Single substitutions in a minibinder against a hydrolase

The binder covers a mostly helical patch of a hydrolase, where small and aliphatic side chains form a nonpolar surface bordered by charged and polar groups. It is an 84-residue minibinder that meets this patch with four strands and a loop. All structures here are predicted, and every outcome rests on computed assessment of their interfaces, not on measurement.

Target sequence: MRIDLLLLDVDGVLVHYQRAQRVLHLAEALDVPTAHVHAALYDSGIEAAHDSGTLDGARYLARLGELLGTTVTLPIWIAARQVASHPQLPVLQRLQELQVPMAVLTNNGALMTQALPTLLPQLFPALQGRVFCSADFGLRKPVPQVFLRTLAALGVAPGHTLFVDDLFANVRGARAAGLHAETVQDGRGLGKVLKRYGVR

Starting binder sequence: MKLNTYKEGNEIFIFIAVYKRGKRHPYVLEPERDKKDNLTAELFAVNGKRLYYRRIPNAPGIALEDFAAEAFKEALAEIERILS

Backbone model:
């Protein structure tokens, strides 16, 4: 068995994402009550529209600003996401020692591609041009086709790809697409999976 | 002190604003239960610095709300210590 690509989730694998931190940071940065930020992000449908690609980054930021009654700039958005995204240092340390090419597949909107170098600078330039969001395809994990489209863009066969995600449903979707896939939630789990597949 | 609390499934978000010497000091406390029934609570400042952490492993018999109430008392004590 040869693995030519390690395909990575972000939230739950590379970072612990804490939504309340994002709400707090935006509320303070924009001088808007936390209740309004929470409603705009999680009750309006705007996050789902961004994740699916029906709202591009510019329209998403404009719509969020309308809901909040203020201007939301990309730097403010990224800072809030960064504060809320706590790197799993043992995971990142193991990844930085690997020779295998890496890529990301995440169920997020296109702004995440712009944010990721700020959130996880340790993984760049290795991940430059190798970050794929659900918004890029209008498809999300665990739908098998999202994995196949990602791999086509990278020129790698499913049978030579190891996918790791903290959610078993996404692992199952990857397996249905013909990838090797395992649940990973921390650095120890990543180490065991890498050893099992002989990934170096 | 002003509070806003939200419960979403196995997570509670407690937004805390403490006023001292005419300044507003905002925080969020995040009690949650994970899929292994571990209870954790983390207190964060606006800049993302973690100020308090508590965990009870494998605690299916402890309600999230009860854990959150205890964690809140400890988080407030930590905030008061920091701001003193």
């Amino acid at each position: 068995m040869r693995i030519d690509l390690l395909l990575l989730d972000v939230d739950g694998v590379l970072v612990h994402y804490q939504r309340a931190q994002r709400v707090l940071h935006l509320a303070e940065a924009l001088d808007v009550p936390t209740a309004h930020v929470h409603a705009a992000l999680y009750d309006s449908g705007i996050e789902a529209a961004h994740d699916s690609g029906t709202l591009d980054g510019a329209r998403y930021l404009a719509r969020l600003g309308e809901l909040l009654g203020t201007t939301v700039t990309l730097p403010i958005w990224i800072a809030a996401r960064q504060v809320a995204s706590h790197p799993q240092l043992p995971v990142l340390q193991r990844l930085q020692e690997l020779q295998v090419p890496m890529a990301v597949l995440t169920n997020n909107g296109a702004l995440m591609t712009q944010a990721l170098p700020t959130l996880l600078p340790q993984l760049f330039p290795a991940l430059q041009g190798r970050v794929f969001c659900s918004a890029d395809f209008g498809l999300r994990k665990p739908v098998p086709q999202v994995f196949l489209r990602t791999l086509a863009a990278l020129g790698v066969a499913p049978g030579h790809t190891l996918f790791v995600d903290d959610l078993f449903a996404n692992v199952r979707g990857a397996r249905a697409a013909g990838l090797h896939a395992e649940t990973v939630q921390d650095g120890r789990g990543l180490g065991k999976v890498l050893k099992r597949y002989g990934v170096r | 002190m002003k509070l806003n609390t939200y419960k979403e499934g196995n997570e509670i978000f407690i937004f805390i604003a403490v006023y001292k010497r005419g300044k507003r000091h905002p925080y969020v406390l995040e009690p949650e239960r994970d899929k292994k029934d571990n209870l954790t609570a983390e207190l964060f400042a606006v800049n993302g610095k973690r100020l308090y952490y508590r965990r009870i492993p494998n605690a299916p018999g402890i309600a999230l709300e009860d854990f959150a109430a205890e964690a809140f008392k400890e988080a407030l004590a930590e905030i008061e210590r920091i701001l003193s």

In the starting model, binder residues F13, F15 and V28 lie over the area around target A20, while F44 and V46 cover a neighbouring stretch. Binder E8 and E11 form salt bridges with target R19, and binder R24 pairs with target E28. Each round makes one substitution in the current lead, the best design so far, which is initially the starting sequence.

1. F15L replaces a phenylalanine on the binder's second strand that rests against target A20, V23, L24 and T34. The variant scores far below the current lead. It cannot be placed on the target with confidence. Leucine is hydrophobic but shorter and not flat, so it probably fails to span the surface that the ring covers.

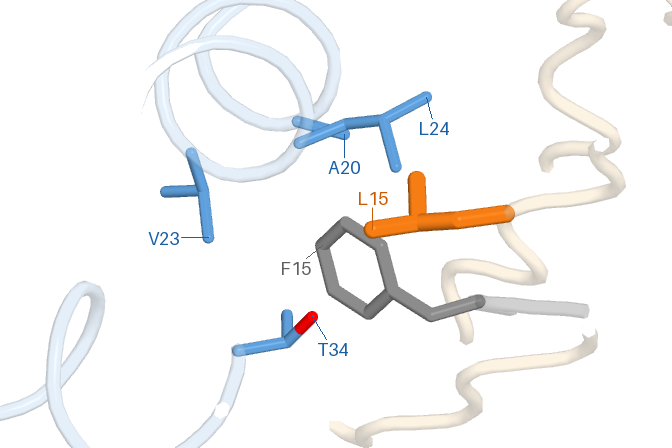
Close-up of F15L, with the old side chain in gray, the new one in orange and target A20, V23, L24 and T34 in blue. In every panel, a dashed line is a polar contact in that particular model; a bond that most other predictions lack is treated as absent in the text.

2. R24H, on the third strand, changes the arginine that forms a salt bridge with target E28. The two designs come out about level, and the current lead stays. Histidine makes a hydrogen bond to the same glutamate, while binder F44 loses contact with target H86. A polar partner for this glutamate seems to serve about as well as a fully charged one.

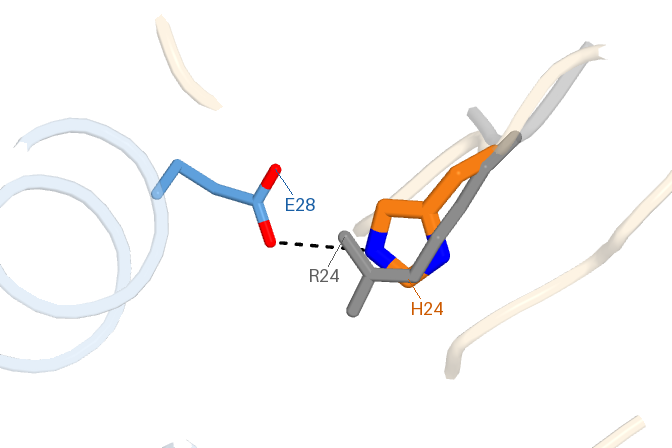
R24H on the binder, shown with target E28.

3. F44L alters a fourth-strand ring that lies against target Q18, Q21 and H86. In the prediction, this design falls far behind. No reliable bound arrangement emerges. An aromatic face can lie flat along glutamine amides and a histidine ring, a fit that branched leucine is unlikely to reproduce.

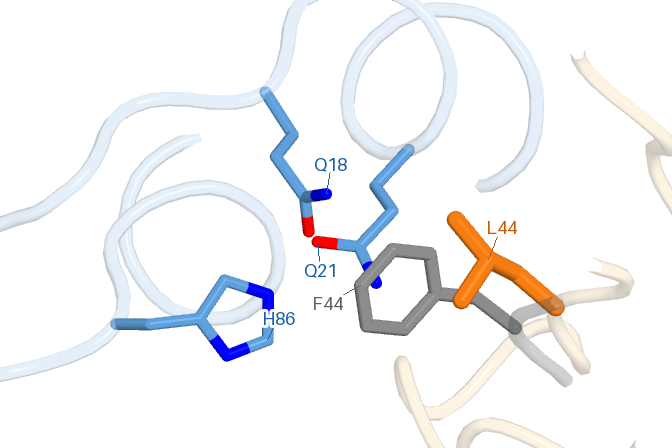
F44L beside target Q18, Q21 and H86.

4. K35I exchanges a binder loop lysine that has no consistent contact with the target. The result is essentially unchanged, and the substitution is not kept. Isoleucine makes no lasting contact either, which suggests that this position contributes little to the interface.

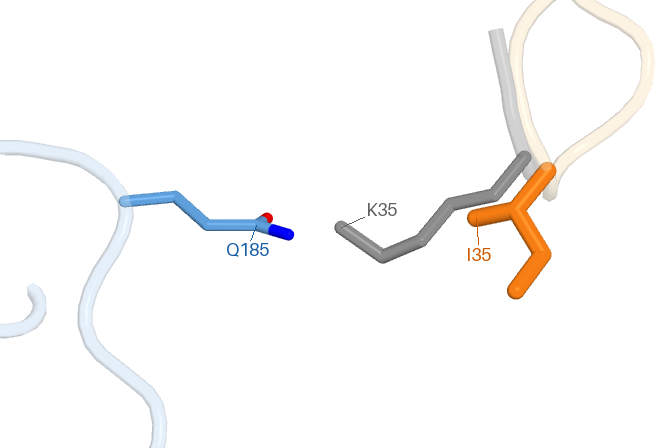
K35I, with target Q185 drawn.

5. N47W puts tryptophan in place of a binder loop asparagine that only grazes target V83. The variant comes out far behind the current lead. Its position on the target is uncertain, and so faint an original contact does not explain the loss. The bulky indole may disturb the loop, where neighbouring binder V46 touches target L24 and E28 and makes a backbone hydrogen bond to target H25.

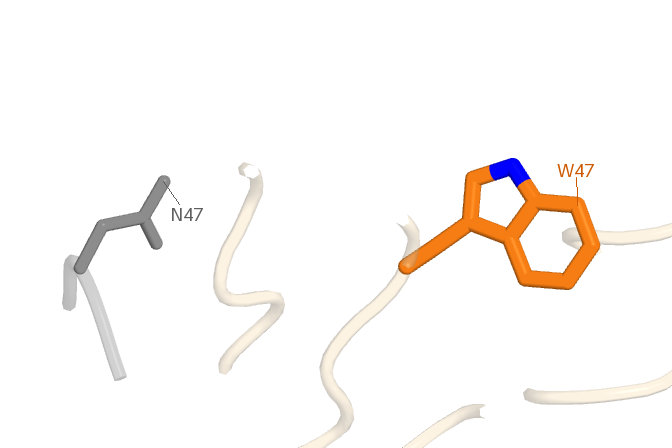
N47W, with the variant laid onto the earlier design's pose.

6. A45R changes an alanine in the same loop that lightly brushes target L24. This design scores below the current lead. The prediction offers no dependable placement for it. A long, charged side chain is plausibly hard to accommodate next to a nonpolar leucine, where a methyl group fits easily.

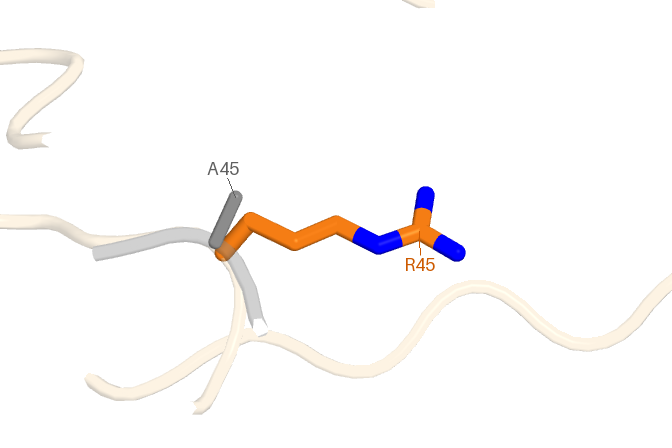
A45R, superimposed on the pose of the earlier design.

7. E42D shortens a fourth-strand glutamate that hydrogen-bonds to target Q18. Neither design comes out clearly ahead, so glutamate remains. Aspartate only just reaches the glutamine, and elsewhere binder E8 now sits near the like charge of target D43. The lost hydrogen bond appears to matter little, perhaps because water can satisfy both partners.

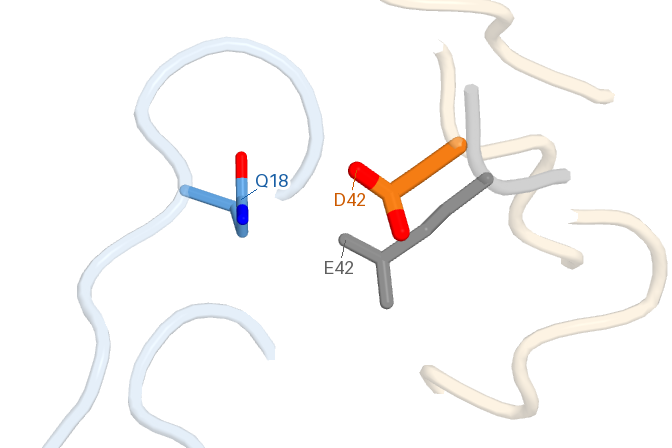
E42D next to target Q18.

8. E8L removes a first-strand carboxylate that forms a salt bridge with target R19 and a hydrogen bond with target H38. The prediction puts the variant behind the current lead. Leucine still leans against the arginine but can make neither polar interaction. Nonpolar contact alone seems a poor exchange for charge pairing and hydrogen bonding here.

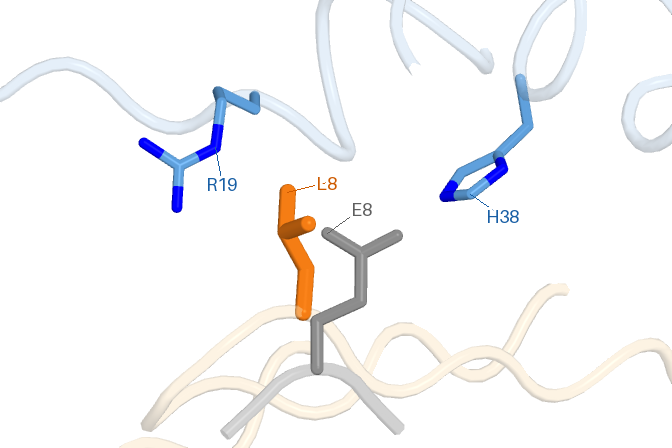
E8L with target R19 and H38.

9. Y6H swaps a first-strand tyrosine, in contact with target A35, for a smaller ring. It scores on a par with the current lead and is not carried forward. The histidine sits against target H38 instead, so one modest contact probably stands in for another.

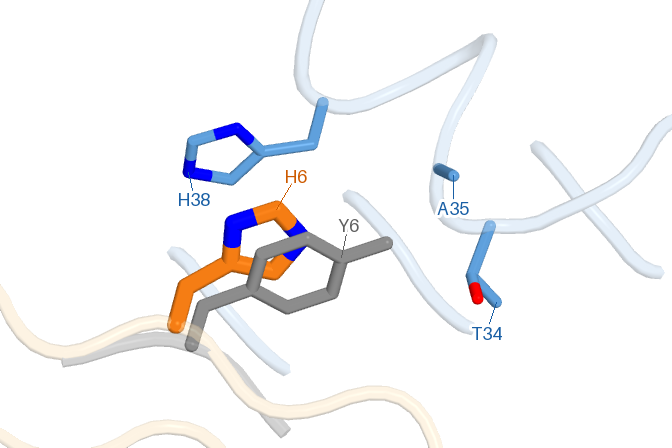
Y6H alongside target T34, A35 and H38.

10. F44I places isoleucine at the site where the binder's phenylalanine meets target Q18, Q21 and H86. The design scores far below the current lead. As with leucine, the model settles on no trustworthy complex. The shared result of these differently branched side chains suggests that hydrophobicity is insufficient without the ring's size and shape.

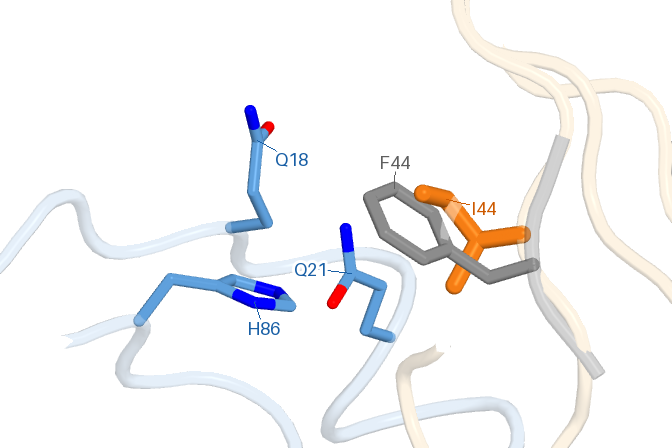
F44I, shown with target Q18, Q21 and H86.

11. F44K trades the same ring, and its contacts with target Q18, Q21 and H86, for a flexible, positively charged chain. This variant also comes out far behind. It has no well-defined position on the target. Lysine has length and could hydrogen-bond to glutamine, but like leucine and isoleucine it lacks a broad flat face, the likeliest requirement at this site.

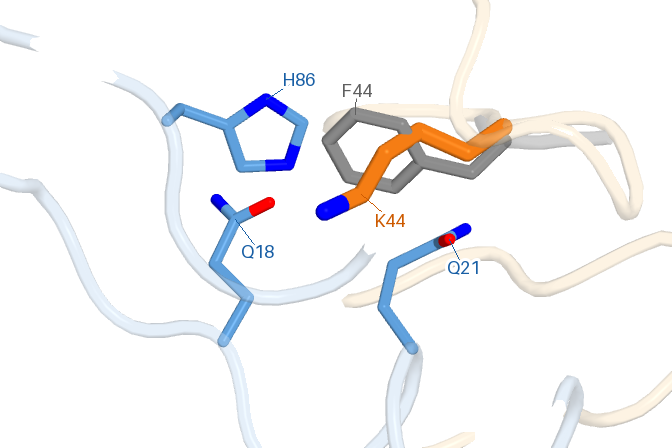
F44K laid onto the earlier design's pose, with target Q18, Q21 and H86.

12. F15Y adds a hydroxyl to the second-strand ring that covers target A20, V23, L24 and T34. The variant scores above the current lead and takes its place. Tyrosine touches the same residues, so the contacts do not explain the gain. It keeps the aromatic surface that leucine lacks, and its hydroxyl may suit a partly polar, solvent-exposed border of the patch.

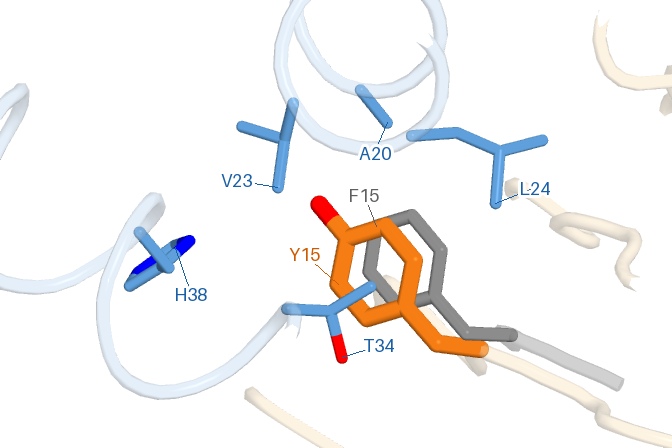
F15Y among target A20, V23, L24, T34 and H38.

13. V28M, made in the design carrying Y15, lengthens a third-strand valine that nestles against target A20, Q21 and L24. It comes out behind in the prediction, and valine is retained. Methionine keeps contact with target A20 and Q21 but not L24. Binder E11 also loses its salt bridge to target R19, and binder E30 its contact with target A20. The longer side chain may shift how the strands sit on the helical surface.

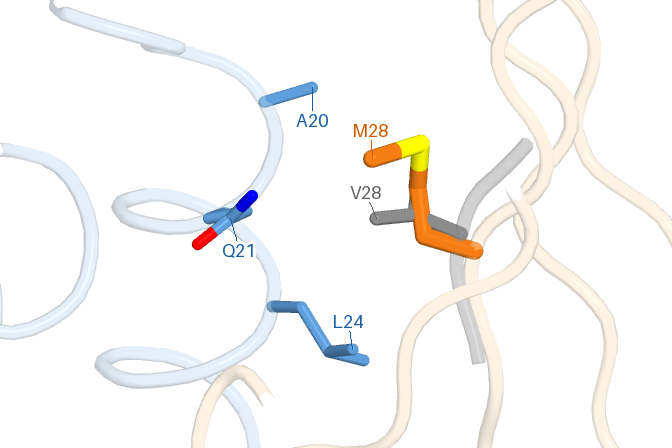
V28M on the binder, facing target A20, Q21 and L24.

14. Y6I replaces the first-strand tyrosine, which in the current lead touches target A35 and H38. The variant comes out ahead, and I6 joins Y15 in the current lead. Isoleucine keeps only the contact with target H38, while binder V28 loses touch with target Q21, so added contact does not account for the result. Histidine reaches the same target residue without benefit in round 9, though before F15Y is present. The advantage may lie in isoleucine's compact nonpolar shape or its preference for strands.

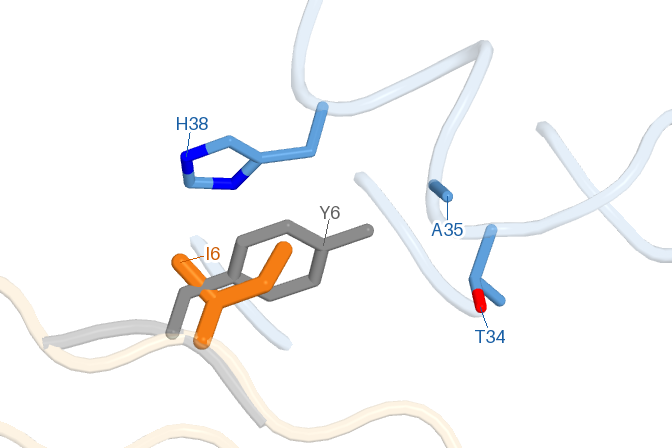
Y6I near target T34, A35 and H38.

15. E30T changes a third-strand glutamate that lies against target A20. This design scores far above the current lead and replaces it. Threonine makes only glancing contact with target Q18 and A20, so tighter packing is an unlikely cause. The gain may come from removing a charge that is costly to shield from water beside an alanine, and from threonine's good fit to strand geometry.

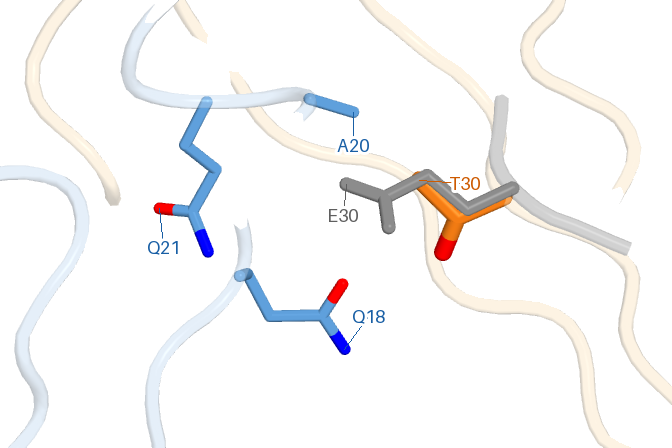
E30T with target Q18, A20 and Q21.

The best design overall carries Y6I, F15Y and E30T. It scores far above the starting design, and its interface is predicted with confidence.

Final binder sequence: MKLNTIKEGNEIFIYIAVYKRGKRHPYVLTPERDKKDNLTAELFAVNGKRLYYRRIPNAPGIALEDFAAEAFKEALAEIERILS

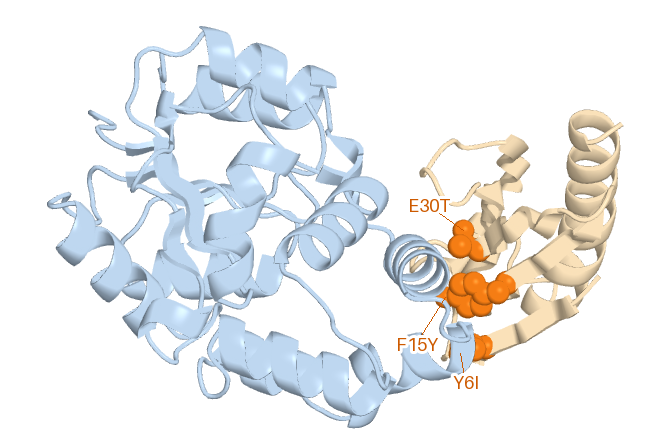
The whole final complex, with the target in pale blue, the binder in pale orange and the side chains that differ from the start as orange spheres.

Against this target, the predictions favor aromatic rings at binder positions 15 and 44. Tyrosine does best of the residues tried at 15, over target A20, V23, L24 and T34, and phenylalanine at 44, against target Q18 and Q21. Leucine at either site, or isoleucine or lysine at 44, brings a large loss in predicted binding. Binder F13, P26 and V46 add further nonpolar contact and N4 hydrogen-bonds to target T34, although no round tests these positions.

Around the rings, the predictions prefer compact, beta-branched side chains on the binder's strands: isoleucine over tyrosine at 6, valine over methionine at 28 and, most strongly, threonine over glutamate at 30. They also favor glutamate over leucine at binder position 8, where it joins E11 in pairing with target R19 and hydrogen-bonds to target H38. Other polar sites are more tolerant, with arginine or histidine accepted at binder position 24 and either acid at 42. In the binder loop near target L24 and H25, the predictions favor keeping the small A45 and N47 and avoiding the bulk of arginine and tryptophan, respectively.